User: What surface does this nanobody cover on its target, 3-phosphoglycerate kinase from Pseudomonadaceae?

Target, possibly a single domain: MNTNKMLCLAFAALPLSAQAFPIELEKTLNGAEVSASTQEVDFNMGAVQLVNYGQKAAECTAVFRNGPESPRTRKVTLQPGKDALLTGRFTAQVIKMRIKVTCKPV

Starting nanobody: QVQLVESGGGLVRTGGSLRLSCAASGSLSRLNVMKWYRQAPGLQREWIATIMINGGVVYASSVEGRFTGSRENEETVYLYLNNLEPEDTAVYYCEVTDYARGRTYWGQGTQVTVSS

Structure prediction before any mutation:
Amino acid sequence: MNTNKMLCLAFAALPLSAQAFPIELEKTLNGAEVSASTQEVDFNMGAVQLVNYGQKAAECTAVFRNGPESPRTRKVTLQPGKDALLTGRFTAQVIKMRIKVTCKPV
Amino acid sequence: QVQLVESGGGLVRTGGSLRLSCAASGSLSRLNVMKWYRQAPGLQREWIATIMINGGVVYASSVEGRFTGSRENEETVYLYLNNLEPEDTAVYYCEVTDYARGRTYWGQGTQVTVSS
């Protein structure tokens, strides 16, 4: 009986590369009326979309972190009704990304 | 070249409902944001909703609770207009910003007229 079929090594076992990484979002809005939503974009890249639903402009800073890599910082001023998609791309695979969004009305 | 086509506008009575569609004529990246605006005669264009890349929706206060946005796919979004009032009479436009391509497109608009 030939058992070579049992030696089909499943390299089927890198589920981590197939799954979206979690994003931890921390918001400090300081009274700004801004909505934030996050999304994995690539294995090494995350995004935060900001929407100003208020009546005043908002200045926002997003800091993206992936472990010990240098953080990525993005800054935007949003007029009422405007949005921005801010992205952070790293060199290493992301297992968990942290994004801190700080806004203030201006 | 991508063009946006709005549809579903028309004449409806106060309290009525409509569904607007916005469809792109070509491919968009997954990193796109579609927005709904409207413009009544003699007024500036008013932002009313933003449909995010993940399908979440943020509304202007003037329409929250009455209008519902949704995304079918990368190229198509809807705006459900409920409990319409004469003040909702306007041309409704969609706009998409494709962040992967760095381009923004506008549609031609669809007329919504609400009669008393």
């Amino acid at each position: 009986m030939n058992t070579n079929k049992m030696l089909c090594l499943a390299f089927a076992a890198l589920p981590l590369s197939a799954q979206a990484f979690p994003i931890e979002l921390e918001k400090t809005l300081n009274g700004a009326e801004v909505s934030a939503s996050t999304q994995e974009v690539d294995f090494n890249m995350g995004a935060v979309q900001l929407v100003n639903y208020g009546q005043k402009a908002a200045e926002c800073t997003a800091v993206f972190r992936n472990g010990p890599e240098s953080p990525r910082t993005r800054k935007v001023t949003l007029q009422p009704g405007k949005d921005a998609l801010l992205t952070g791309r790293f060199t290493a695979q992301v297992i968990k990304m942290r994004i801190k969004v700080t806004c203030k009305p201006v | 070249q991508v063009q946006l086509v709005e549809s579903g506008g028309g004449l409806v009575r106060t309290g009525g409902s409509l569904r607007l569609s916005c469809a792109a004529s070509g491919s968009l990246s997954r990193l796109n944001v579609m927005k709904w605006y409207r413009q009544a005669p003699g007024l500036q264009r008013e932002w009313i909703a933003t449909i995010m890349i993940n399908g979440g929706v943020v509304y202007a206060s003037s329409v929250e609770g009455r209008f519902t946005g949704s995304r079918e796919n990368e190229e198509t979004v809807y705006l459900y207009l409920n409990n319409l009032e004469p003040e909702d009479t306007a041309v409704y436009y969609c706009e998409v910003t494709d962040y992967a391509r760095g381009r923004t497109y506008w549609g031609q608009g669809t007329q919504v007229t609400v009669s008393s």

Expert: It covers a patch made mostly of strands. The target offers polar side chains at S35, S37, Q39 and Q49, an acid at D83, and nonpolar surface at V41, V51, L85 and the loop residue Y53. The binder meets them with all three CDR loops and its framework residue W47. Numbering is sequential along each chain and follows no antibody scheme. All structures and binding effects here are computed, not measured.

User: Compare the I53A variant with the starting design: which is predicted to bind more tightly?

Expert: The starting design. Binder I53, in CDR2, rests against target Q39 and makes a backbone hydrogen bond to Q49. With alanine, the binder has no reliable placement. Alanine keeps the same backbone groups, so the missing side-chain bulk is the likely cause.

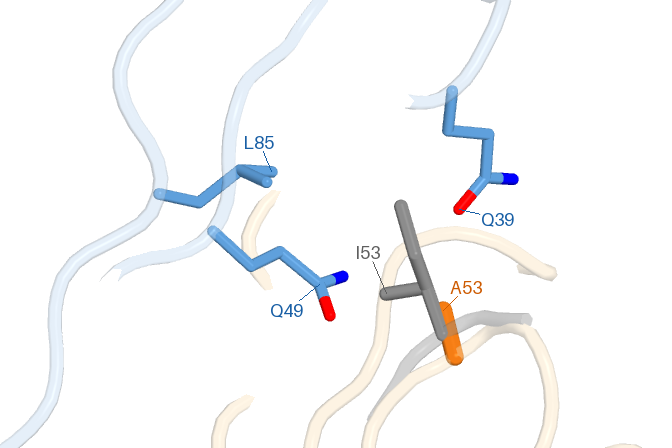
I53A beside target Q39, Q49 and L85, with the old side chain gray, the new one orange and target residues blue. Dashes in these pictures mark polar contacts in a single prediction; the text counts only contacts that most of the models share.

User: Y99L: good idea or bad idea for binding?

Expert: Bad idea; predicted binding drops. Binder Y99, in CDR3, hydrogen-bonds to target D83 and lies against L85. Leucine has neither the hydroxyl nor the broad ring, and the variant's position on the target becomes uncertain. Hydrophobicity alone seems insufficient here.

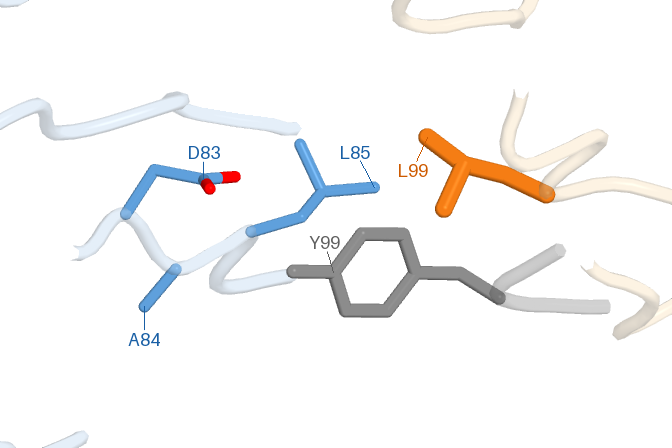
Y99L with target D83, A84 and L85.

User: Would you keep the N54D variant or drop it?

Expert: Keep it; predicted binding improves, making it the best design so far. Both side chains at this CDR2 position hydrogen-bond to target S37, but aspartate's charged carboxylate may be the stronger partner for a serine hydroxyl. Nearby, binder M52 gains contact with target S35 and A36, and binder I53 with the target's Q49, while binder V58 loses touch with S35.

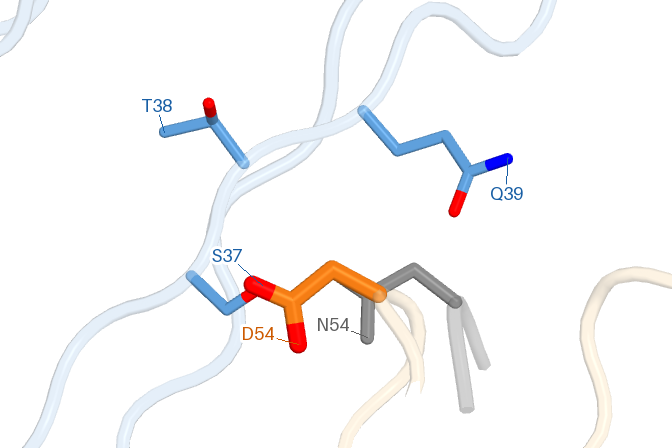
N54D with target S37, T38 and Q39.

User: Does I53P reduce the binder's affinity?

Expert: Yes, predicted affinity falls sharply. In the best design so far, CDR2's I53 nestles against target Q39, Q49 and L85 and keeps its backbone hydrogen bond to Q49. The proline variant finds no dependable binding position. Proline has less reach, lacks a backbone NH and constrains the loop, any of which could disturb that fit.

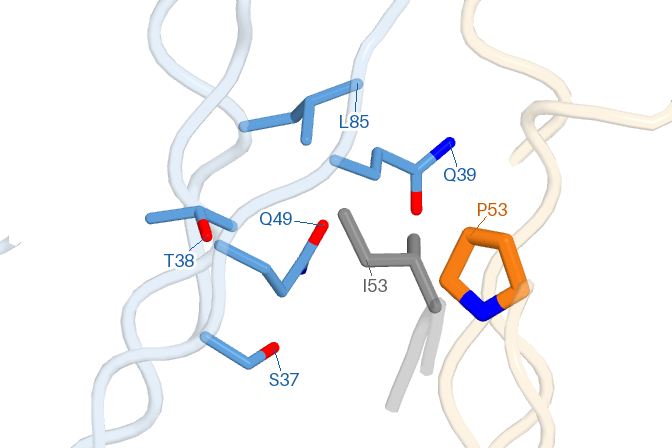
I53P with target S37, T38, Q39, Q49 and L85.

User: I'm curious whether R30S leaves the target bound more firmly than the best design so far does.

Expert: No, about as firmly in the prediction, so R30 stays. This CDR1 arginine hydrogen-bonds to the backbone of target E40, whereas the short serine makes no lasting contact. The bond appears dispensable, perhaps because holding a long, flexible side chain still costs about what the bond returns.

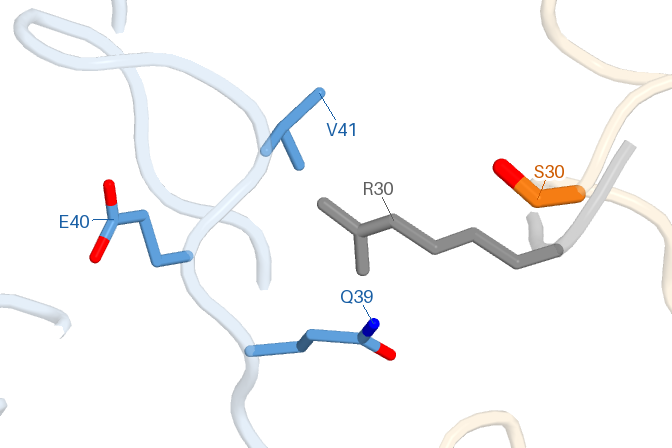
R30S with target Q39, E40 and V41.

User: Briefly: D54Y and binding?

Expert: It greatly impairs predicted binding. Binder D54 hydrogen-bonds to target S37, and with tyrosine no clear docking arrangement emerges. Tyrosine can form hydrogen bonds too, but its hydroxyl sits beyond a bulky ring, probably too far out to take over from aspartate.

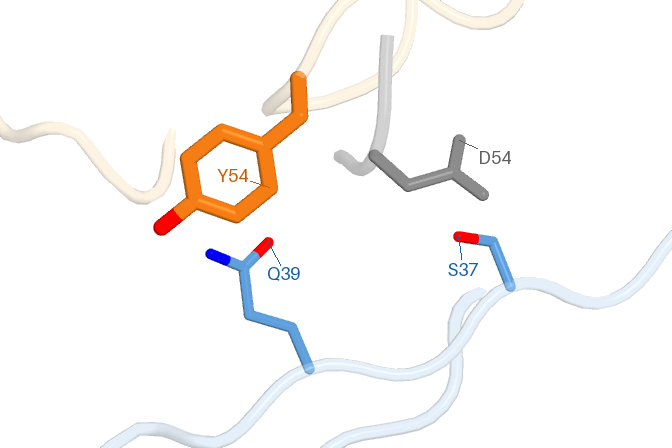
D54Y, laid onto the earlier design's pose, with target S37 and Q39.

User: Which binds more tightly, the V58F variant or the best design so far?

Expert: The best design so far, by a wide predicted margin. Binder V58, in CDR2, sits against target V51 and Y53. Phenylalanine might seem a natural partner for these, yet the modelled complex becomes unreliable. The space probably fits a compact hydrophobic group and leaves too little room for a ring.

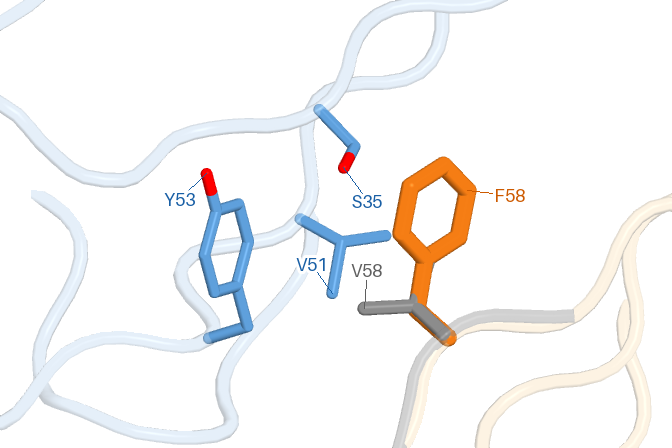
V58F, laid onto the earlier design's pose, with target S35, V51 and Y53.

User: Is L31D a good or a bad idea for binding?

Expert: A bad one; predicted binding drops steeply. Binder L31, in CDR1, makes a hydrophobic contact with target V41, and the aspartate variant has no well-defined place on the target. A carboxylate pressed against valine would give up water without gaining a polar partner, which may explain the loss.

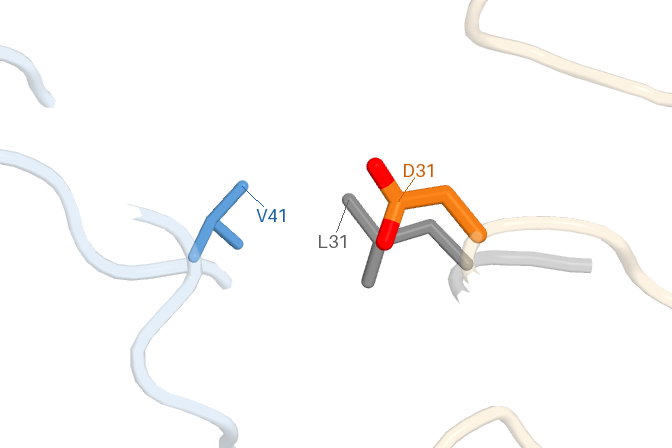
L31D with target V41.

User: Would you keep or drop I53S?

Expert: Drop it; predicted binding suffers badly. Serine is too small to span target Q39, Q49 and L85 as the binder's isoleucine does, and the pose becomes uncertain. Together with alanine and proline, this suggests the position needs a sizeable nonpolar side chain, even with two glutamines as neighbors.

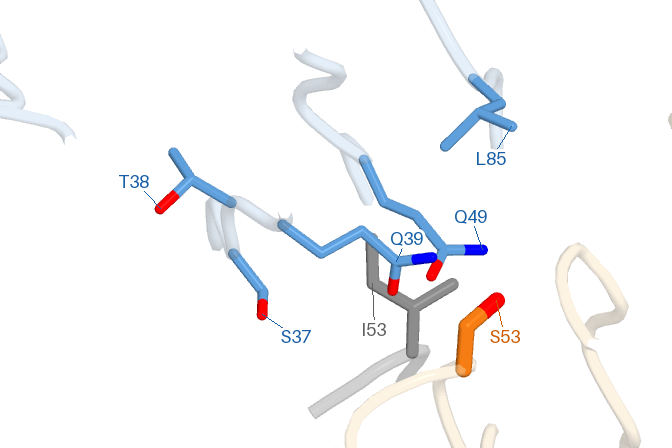
I53S with target S37, T38, Q39, Q49 and L85.

User: Does V33L reduce affinity for the target?

Expert: No, predicted affinity stays about level, and valine is retained. At this CDR1 position, valine and leucine both lean on target Q49. The extra carbon finds no new partner, so added nonpolar bulk seems to be tolerated without offering anything.

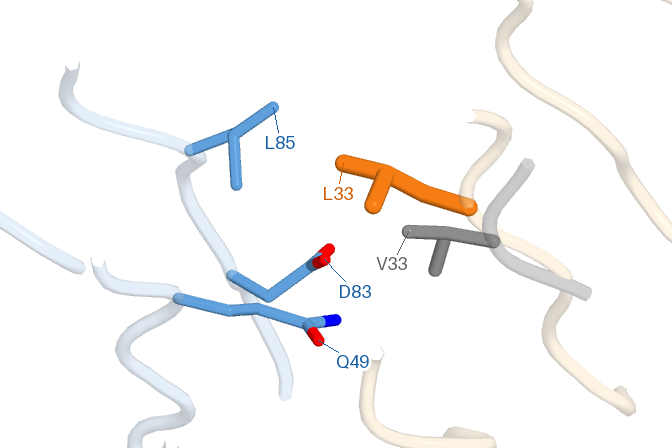
V33L with target Q49, D83 and L85.

User: I'm curious whether K35L holds the target more firmly than the best design so far.

Expert: No, less firmly, by the prediction. Binder K35, at the end of CDR1, forms a salt bridge with target D83. Leucine only grazes G81 and D83. Being shorter and uncharged, it leaves the acid without its positive partner, the likely source of the loss.

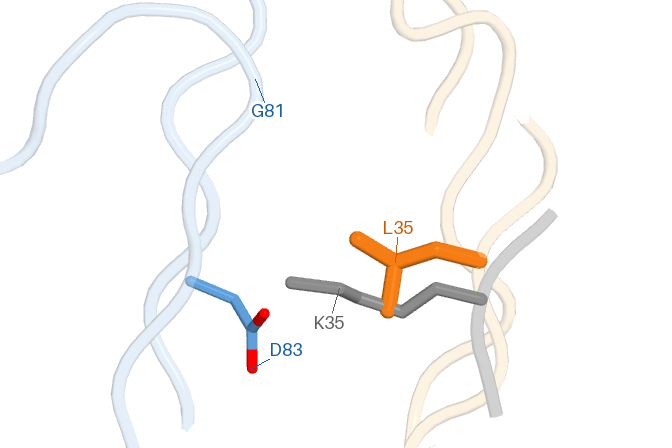
K35L with target G81 and D83.

User: In short: Y99V and binding?

Expert: It severely impairs predicted binding. In the best design so far, the steady contact of binder Y99 is with target L85. With valine, the binder cannot be placed with confidence. A short, branched side chain presumably cannot supply the surface that the ring does.

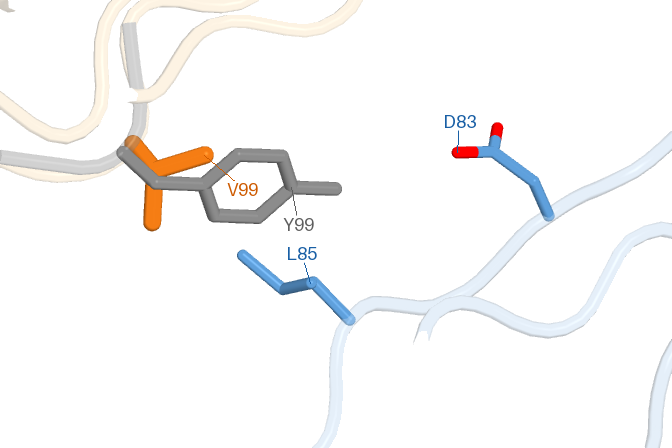
Y99V with target D83 and L85.

User: Compare Y99T with the best design so far: which binds more tightly?

Expert: The best design so far is predicted to. Threonine still touches target L85, as the binder's tyrosine does, but has less surface to offer. All three smaller replacements fall short, suggesting that the ring's size or reach matters. The contacts don't explain why threonine costs less than the similarly shaped valine.

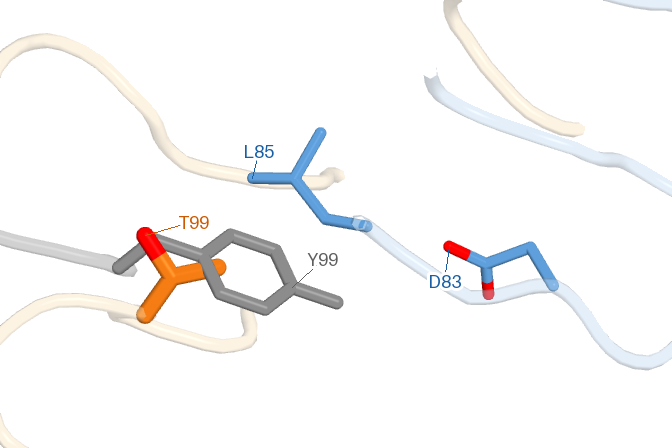
Y99T with target D83 and L85.

User: V33T: good idea or bad idea?

Expert: Good idea; predicted affinity rises, and this variant, which carries N54D too, becomes the best design so far. The binder's valine only leans on target Q49, while threonine hydrogen-bonds to it. Binder M52 loses contact with target S35 and A36, yet the balance is favorable. Since leucine makes little difference here, the gain plausibly comes from giving the glutamine's amide a polar partner.

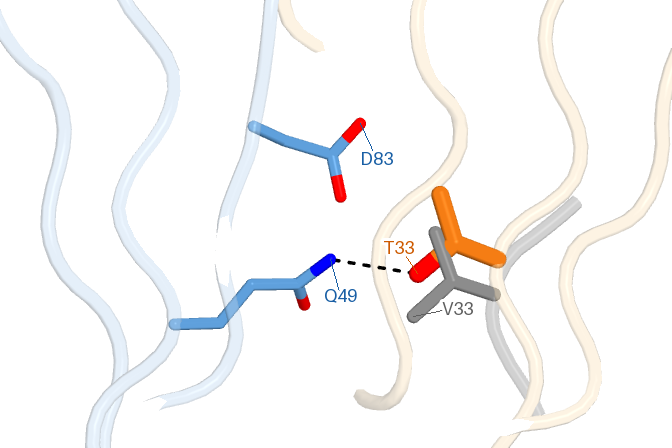
V33T with target Q49 and D83.

User: Keep the R30Y variant or drop it?

Expert: Either way; predicted binding hardly shifts, so arginine remains. In the current design, binder R30 only brushes target Q39, E40 and V41. Tyrosine hydrogen-bonds to the backbone of V41, with no evident benefit. Arginine, serine and tyrosine all fare similarly, so this position seems to contribute little.

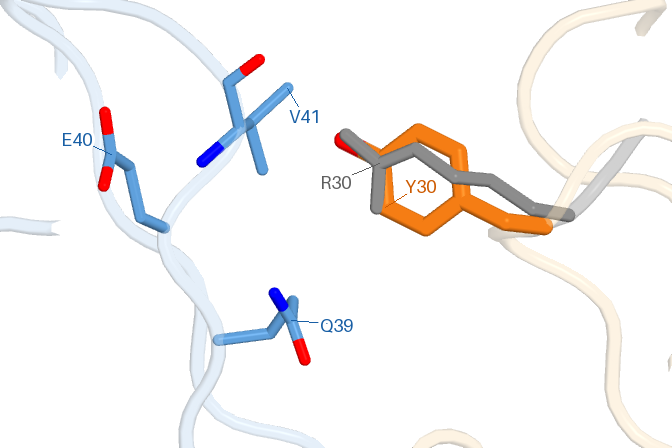
R30Y with target Q39, E40 and V41.

User: Does G56K reduce the binder's affinity?

Expert: No, it raises predicted affinity and joins N54D and V33T in the best design so far. The CDR2 glycine has no persistent target contact, whereas lysine hydrogen-bonds to target S35 and the backbone of A36. Its length and amino group probably let it reach otherwise unused polar partners. Binder L31 also gains contact with target Q39 and L85, and binder W47 with target V51, so a better overall fit may contribute.

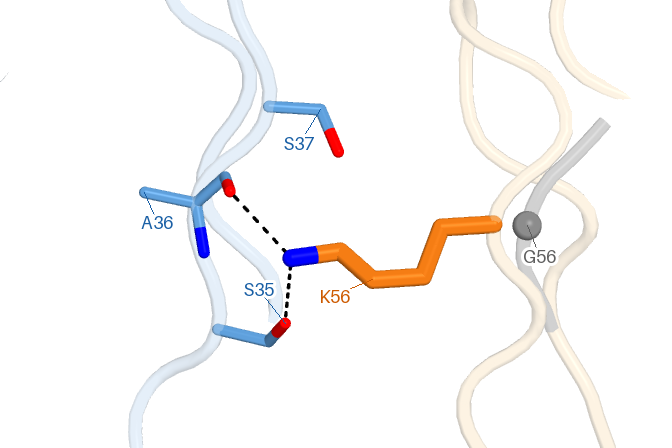
G56K with target S35, A36 and S37.

User: I'm curious whether D54F leaves the target bound more firmly than the best design so far does.

Expert: No, far less firmly in the prediction. Binder D54 touches target S37 and hydrogen-bonds to it. Phenylalanine spreads across S37, T38 and Q39 but cannot make that bond. Meanwhile, binder L31 loses target Q39 and V41, and binder W47 loses target V51. As with tyrosine, the ring seems too bulky, here apparently unseating contacts elsewhere.

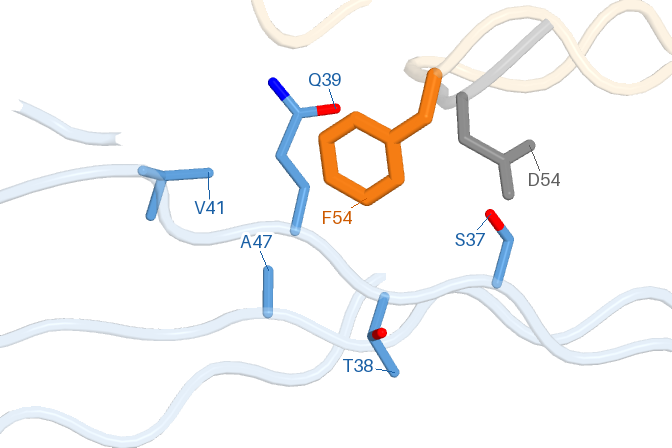
D54F with target S37, T38, Q39, V41 and A47.

User: Which design comes out best overall?

Expert: The one combining V33T, N54D and G56K. It is predicted to bind far better than the starting nanobody, with a confidently modelled interface.

Final nanobody: QVQLVESGGGLVRTGGSLRLSCAASGSLSRLNTMKWYRQAPGLQREWIATIMIDGKVVYASSVEGRFTGSRENEETVYLYLNNLEPEDTAVYYCEVTDYARGRTYWGQGTQVTVSS

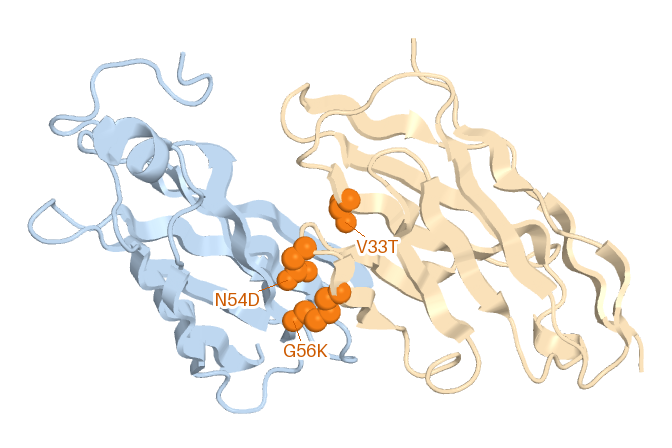
The final complex, with the target pale blue, the binder pale orange and side chains that differ from the start as orange spheres.

User: What does this target want from a binder?

Expert: The predictions favor well-matched polar partners around closely fitted nonpolar contacts. On the polar side, they favor binder T33 for target Q49, the compact acid D54 for target S37, the long donor K56 for target S35 and the A36 backbone, and the positive K35 for target D83.

For packing, they favor binder I53 against target Q39, Q49 and L85, binder L31 against target V41, and a compact V58 against target V51 and Y53. Binder Y99 supplies a ring for target L85 and, in the final model, a hydrogen bond to D83. Binder W47, T50 and M52 also cover target V51, though no variant tests them, and binder position 30 appears permissive.

On the binder, the predictions argue against aromatic rings at 54 or 58, smaller side chains at 53 or 99, proline at 53, an acid at 31, and giving up the positive charge at 35.